# Reading the interface of a minibinder for IF-3

The starting design is an 81-residue minibinder with three helices, modelled against translation initiation factor IF-3.

Target sequence: MNIIKKGFLMNEEIREKEVRVIAEDGEQLGVIPTSEALKRAEEKELDLVMIAPTGKPPVCKIMNYGKFIYEQTKKDKEAKKKQKVINVKEIRLSATIEEHDIGIKANNARKFLKAEDKVKVTVRFRGREMEHSNVVGNKILKTFLSKVEDVCVVEKPARLEGKNMTMVLAPRK

Starting binder sequence: GEEEKAEEIKNVYRTYLKKAFERYKHNFNEEVKEAILRDLLLITLVLAFDIESEEIKEELKQAAKEMLDEVEEKALAAQNQ

Predicted structure:
């Protein structure tokens, strides 16, 4: 939300003459003059923070703004890290994999896709295997995809990068 | 505990929405609805910050949406009078 990036209006930034105030402990103090709300916040060494700017009058909370922003930033970093880790599983295939074993690996991918994870499927090539890597890799990944196409869509098509050919699958909606 | 705090937050929604209905009942449109929802989500962000249960946080967000839908119905009925 844009307002999180811009911060909240607080203390002397609040221009309205009256505001609806929620005390630090959650008690609704009702509509009071902004000057009185500021005095109450100052007495507790806290801030008056506008949390609902669209309101008439706006809704404000008495709180420790610095502590709130610090903890919000920490939570945002943790959530982004968890989302990145949880959303993508990798399945690796050798360039010499046989169709039976492709089926086994595809069943694992099916489980991840049904759990709403993305799946990164990688075919690895070694030595002379690189000579025909585009043909062999695409054949393997086409066979793999055929076994899970009912539960996924291709988010990133197969692409050879160095010794790896990689495709990314996302859960079917 | 956190359930009691959630009920207090719902009372903040009710107080806010009562005033929003009186202010906007004759001019209720999609822009007003979006602004009110944004305010409710900001209230939730701040007041439910220390609630650890994700289930209770989701309950609060769902309650806000449901209460806003009810206010919208009332506002549209008032406009048809």
């Amino acid at each position: 939300m844009n307002i999180i990036k811009k911060g909240f209006l607080m203390n002397e930034e609040i221009r309205e003459k009256e505001v609806r105030v929620i005390a630090e402990d959650g008690e609704q103090l009702g509509v009071i003059p902004t000057s009185e709300a500021l005095k109450r916040a100052e007495e507790k060494e806290l801030d008056l923070v506008m949390i609902a700017p669209t309101g008439k009058p706006p809704v404000c909370k008495i709180m420790n703004y610095g502590k709130f922003i610090y903890e919000q930033t920490k939570k945002d970093k943790e959530a982004k890290k968890k989302q990145k880790v949880i959303n993508v599983k990798e399945i690796r295939l050798s360039a010499t994999i046989e169709e039976h074993d492709i089926g086994i690996k595809a069943n694992n991918a099916r489980k991840f896709l049904k759990a709403e994870d993305k799946v990164k499927v990688t075919v690895r090539f070694r030595g002379r295997e690189m000579e025909h890597s585009n043909v062999v890799g695409n054949k393997i990944l086409k066979t793999f995809l055929s076994k899970v196409e009912d539960v996924c869509v291709v988010e990133k098509p197969a692409r050879l990068e160095g010794k790896n050919m990689t495709m990314v699958l996302a859960p079917r909606k | 505990g956190e359930e009691e705090k959630a009920e207090e937050i719902k009372n903040v929604y009710r107080t806010y929405l009562k005033k929003a209905f009186e202010r906007y009942k004759h001019n209720f449109n999609e822009e007003v609805k979006e602004a009110i929802l944004r305010d409710l989500l900001l209230i939730t962000l701040v007041l439910a910050f220390d609630i650890e249960s994700e289930e209770i946080k989701e309950e609060l967000k769902q309650a806000a949406k449901e209460m806003l839908d009810e206010v919208e119905e009332k506002a549209l009925a008032a406009q048809n009078q």

The binder's second helix supplies most of the contacts, running from the target's T54 loop past strand residue I51 to F68 on a target helix. Its first helix lies beside target R20, I22 and K56, while binder loop residue F49 rests on the target helix.

All structures and effects described here come from a computational model and, though plausible, have not been checked by experiment. Each mutant is made from, and compared with, the template: the best design so far.

## 1. L45Y

Is predicted binding gained or reduced with L45Y? Reduced. The leucine on helix 2 rests against target F68, whereas the tyrosine mutant cannot be placed reliably on the target. The larger ring may fit poorly, but there are no dependable contacts to confirm this.

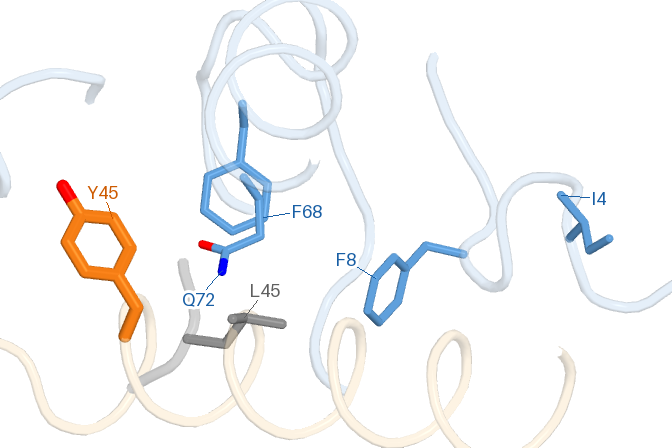
L45Y near target F8, F68 and Q72, with the old side chain gray, the new one orange and target residues blue. Each close-up shows one of several predicted models, with close polar atoms joined by dashes; only those that persist from model to model count as bonds in the text.

## 2. L42S

Before L42S goes on the order sheet, is it expected to hurt binding? No, it helps greatly, and this mutant becomes the template. Both side chains touch target F8 from helix 2, but the binder shifts. Its Y24 now meets target T54 and hydrogen-bonds to that residue's backbone, while its L47 leaves target I51. A smaller residue probably lets the binder settle more comfortably.

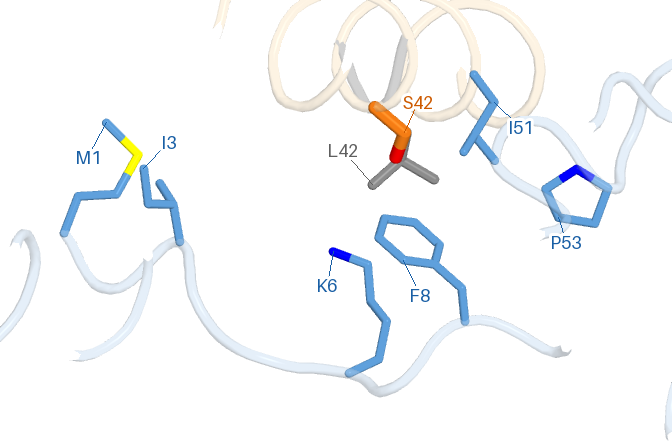
L42S among target I3, F8, I51 and P53.

## 3. R23E

Should R23E be considered a predicted downgrade from the template? No, an upgrade, and it is carried forward. Arginine and glutamate both lie against target K56 from helix 1. No salt bridge appears, but trading a positive charge for a negative one beside a lysine plausibly explains the gain.

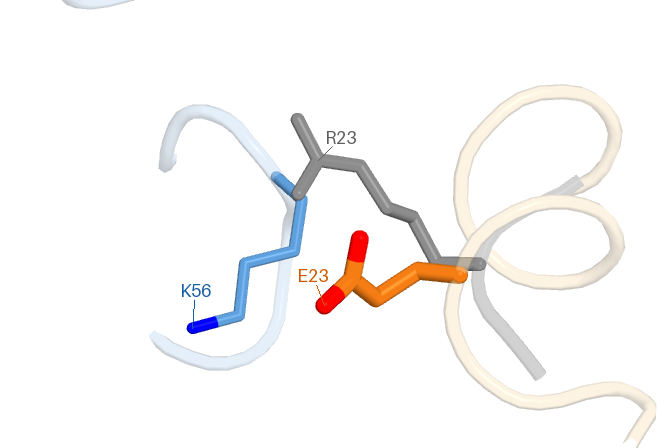
R23E beside target K56.

## 4. A35N

Up, down or flat: modelled binding after A35N? Flat, so the template keeps alanine. Either residue touches target T54 from helix 2, and the amide finds no new partner.

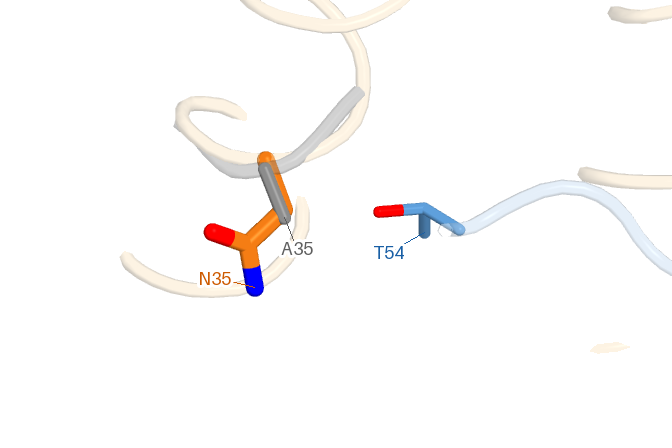
A35N beside target T54.

## 5. D39E

Is computed binding gained or reduced with D39E? Sharply reduced. Aspartate on helix 2 nestles against target A52 and T54, hydrogen-bonding to the T54 side chain and the backbones of T54 and G55. Glutamate keeps the T54 bonds and reaches target P53, but loses the G55 bond. Binder Y24 and A35 also part from T54, suggesting that the extra methylene upsets the fit around this loop.

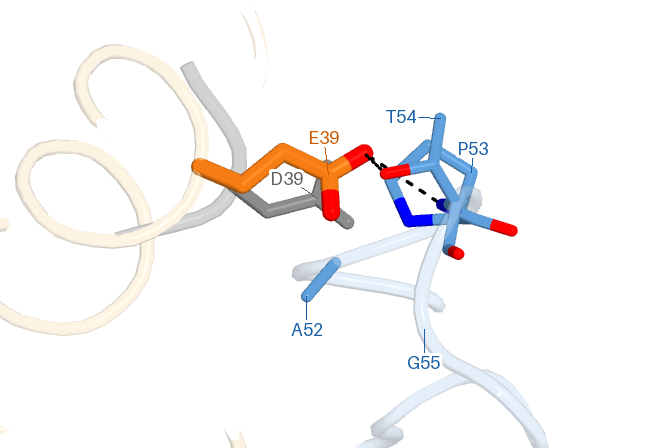
D39E with target A52, P53, T54 and G55.

## 6. K19D

Before ordering K19D, should we expect it to hurt binding? No, it is predicted to help, and it joins the template. The lysine on helix 1 only grazes target R20 and K56, both positive like itself. Aspartate forms a salt bridge with R20, which apparently outweighs a lost contact between binder V46 and target K61.

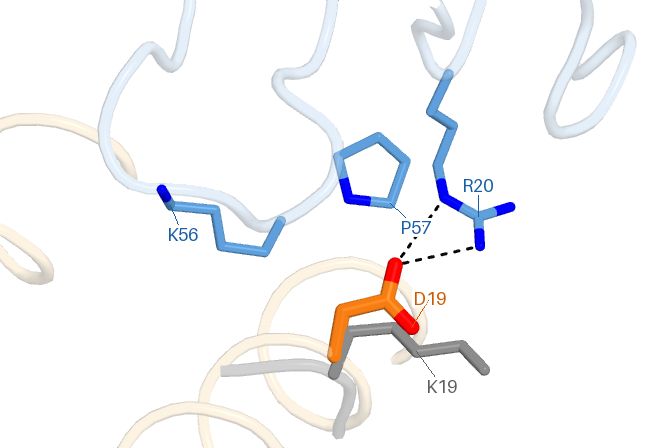
K19D near target R20, K56 and P57.

## 7. A35S

Does A35S count as a predicted downgrade? No, essentially a lateral move, and it is not kept. Serine touches target T54 as alanine does. As with asparagine, the added polar group gains no hydrogen bond to the target.

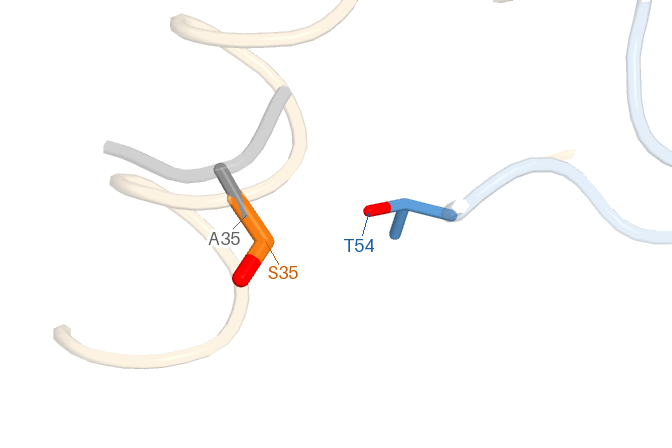
A35S next to target T54.

## 8. K10L

Up, down or flat: expected binding after K10L? Flat, and the template stands. Neither residue makes lasting contact with the target from this spot on helix 1, which may be why removing the charge matters so little.

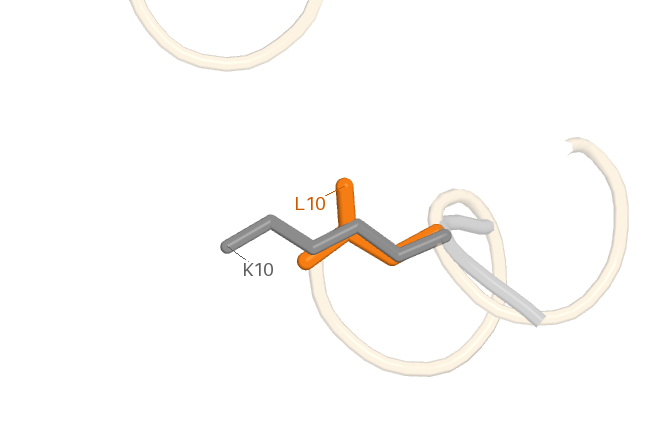
K10L, with no target residue near enough to draw.

## 9. D39E

Is predicted binding gained or reduced with D39E, now that the template carries K19D? Reduced. This time glutamate preserves the hydrogen bonds to target T54 and G55 while reaching P53. Binder S42 also gains a bond to the backbone of target I51, and binder L45 meets target I4.

However, binder Y16 leaves target G55, and binder Y24 and A35 again lose their packing against T54. Disturbed packing around the loop, common to both glutamate mutants, is the likelier shared cause.

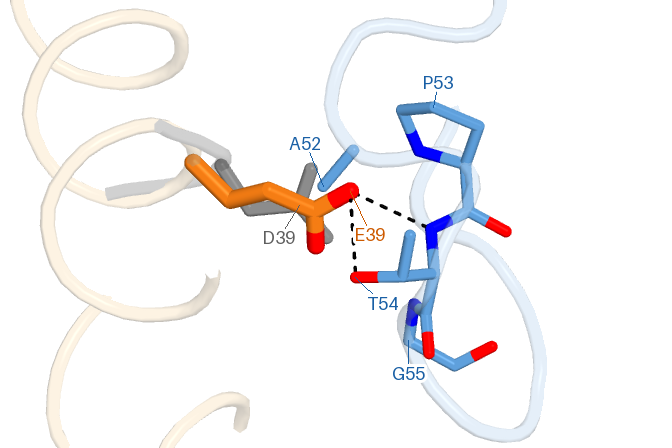
D39E alongside target A52, P53, T54 and G55.

## 10. N11Q

Before N11Q is ordered, is it predicted to hurt binding? No, it is essentially neutral, and asparagine stays. Both amides merely brush target Q28 from helix 1, so the longer reach seems to offer nothing.

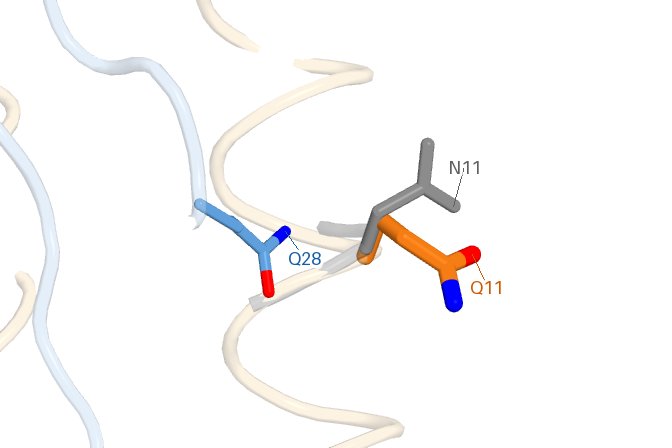
N11Q near target Q28.

## 11. I43M

Should I43M be regarded as a downgrade in the model? No, a sideways step, leaving the template unchanged. Methionine on helix 2 retains isoleucine's contacts with target I51 and A52 and adds V59. Binder L47 regains target I51, but binder S42 loses target F8. These changes may simply cancel.

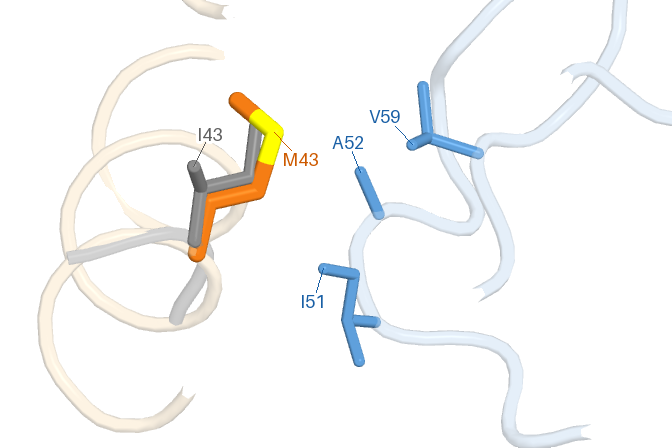
I43M with target I51, A52 and V59.

## 12. S42F

Up, down or flat: computed binding after S42F? Down. Phenylalanine touches target F8, as serine does, and also reaches target I3, so the contacts alone do not explain the drop. Since leucine also trails serine, this site seems to disfavor bulky hydrophobic residues.

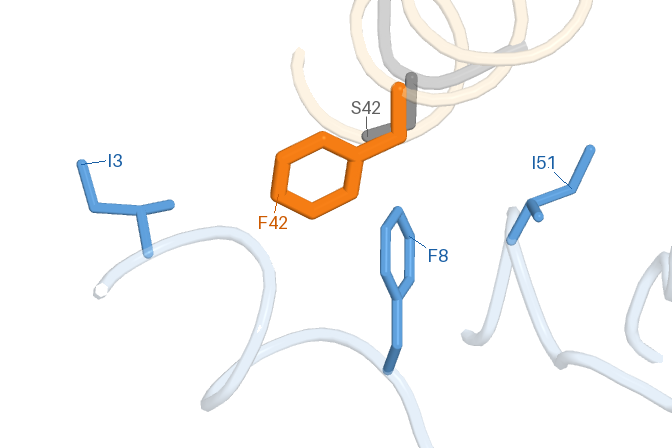
S42F among target I3, F8 and I51.

## 13. V12K

Is modelled binding gained or reduced with V12K? Reduced. Lysine on helix 1 keeps valine's contacts with target I22 and Q28 and adds a hydrogen bond to the backbone of target G26. Binder V46 recovers target K61, while binder L47 loses I22. Placing a charge against hydrophobic I22 may cost more than the new bond returns.

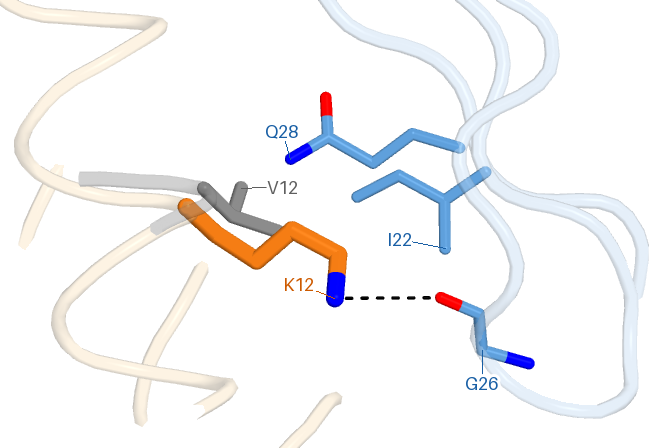
V12K near target I22, G26 and Q28.

## 14. D39L

Before D39L goes on the order sheet, is it expected to hurt binding? Yes, predicted binding suffers badly. The mutant has no trustworthy placement on the target. Leucine resembles aspartate in shape, but its side chain cannot hydrogen-bond to target T54 or G55, so the substitution probably removes an anchor.

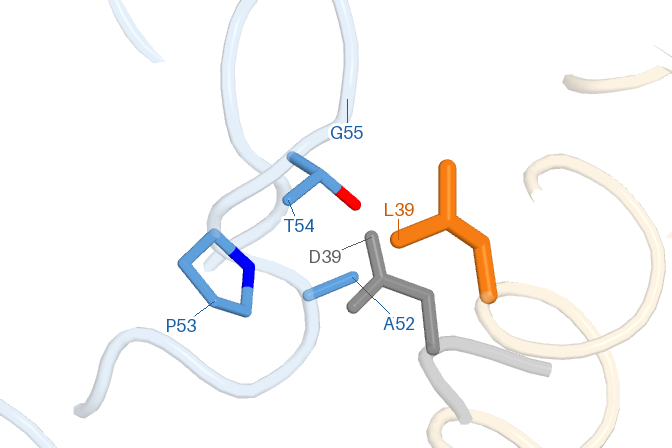
D39L with target A52, P53, T54 and G55.

## 15. L45P

Should L45P be considered a predicted downgrade? Yes, a large one. Where leucine sits firmly against target F68, proline hardly reaches it. Proline also lacks the backbone NH that helps hold a helix together, so it may distort helix 2.

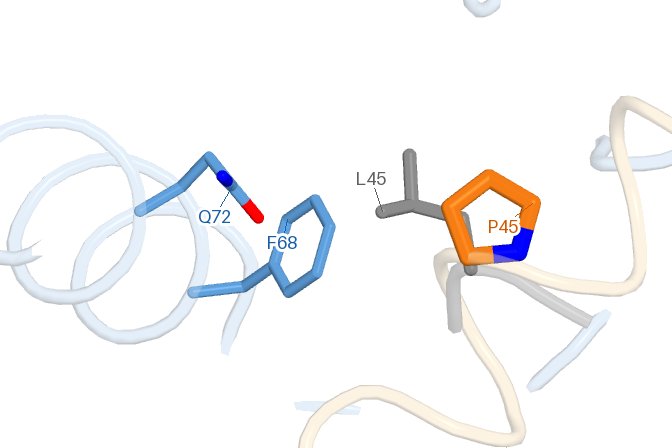
L45P beside target F68 and Q72.

## 16. Y24F

Up, down or flat: predicted binding after Y24F? Flat, so tyrosine remains. Phenylalanine on helix 1 still leans on target T54 but cannot make tyrosine's hydrogen bond to its backbone. That bond appears dispensable.

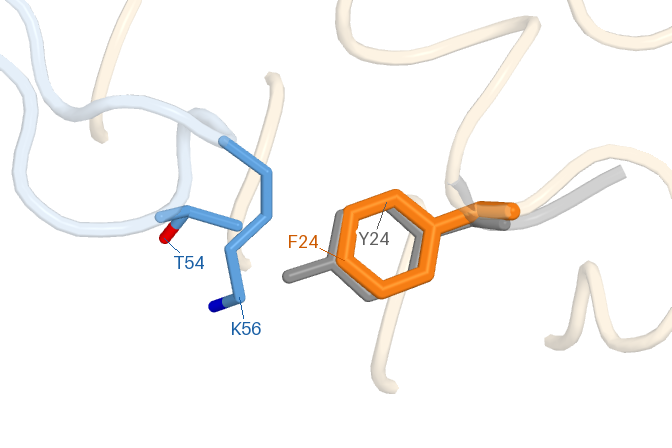
Y24F near target T54 and K56.

## What IF-3 wants from a binder

The best design is L42S/R23E/K19D, which is predicted to bind far better than the start and has a confidently modelled interface.

Final binder sequence: GEEEKAEEIKNVYRTYLKDAFEEYKHNFNEEVKEAILRDLLSITLVLAFDIESEEIKEELKQAAKEMLDEVEEKALAAQNQ

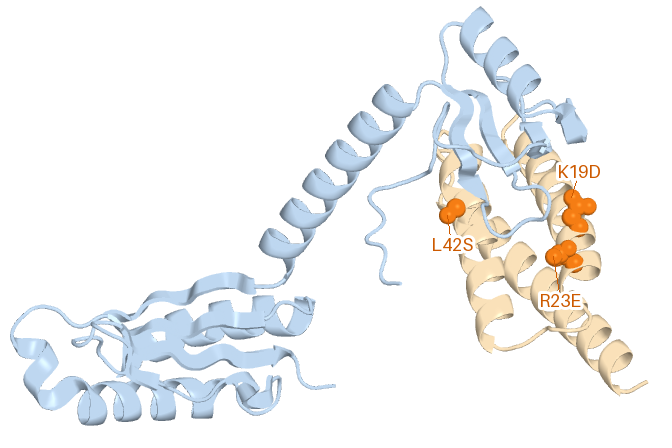
The whole final complex, with the target pale blue, the binder pale orange and the side chains of L42S/R23E/K19D as orange spheres.

The predictions favor a short hydrogen-bond acceptor, binder D39, at the target's T54 and G55 loop, with binder Y16, Y24 and A35 packed around that loop. They also favor acidic residues at binder positions 19 and 23, facing target R20 and K56, and a small serine at 42, beside target F8.

Hydrophobic side chains carry most of the remaining modelled interface. Binder V12, I43, V46 and L47 cover the target's strands, while binder L45 and F49 meet target F68, although positions 46, 47 and 49 are untested. The substitutions tried at binder positions 10, 11, 24, 35 and 43 make little predicted difference.

The predictions argue against lengthening D39 or making it hydrophobic, against bulk at 42, against tyrosine or proline at 45, and against positive charge at 12, 19 or 23. Across these binder positions, they favor a side chain of suitable size and charge over one that simply touches more of the target.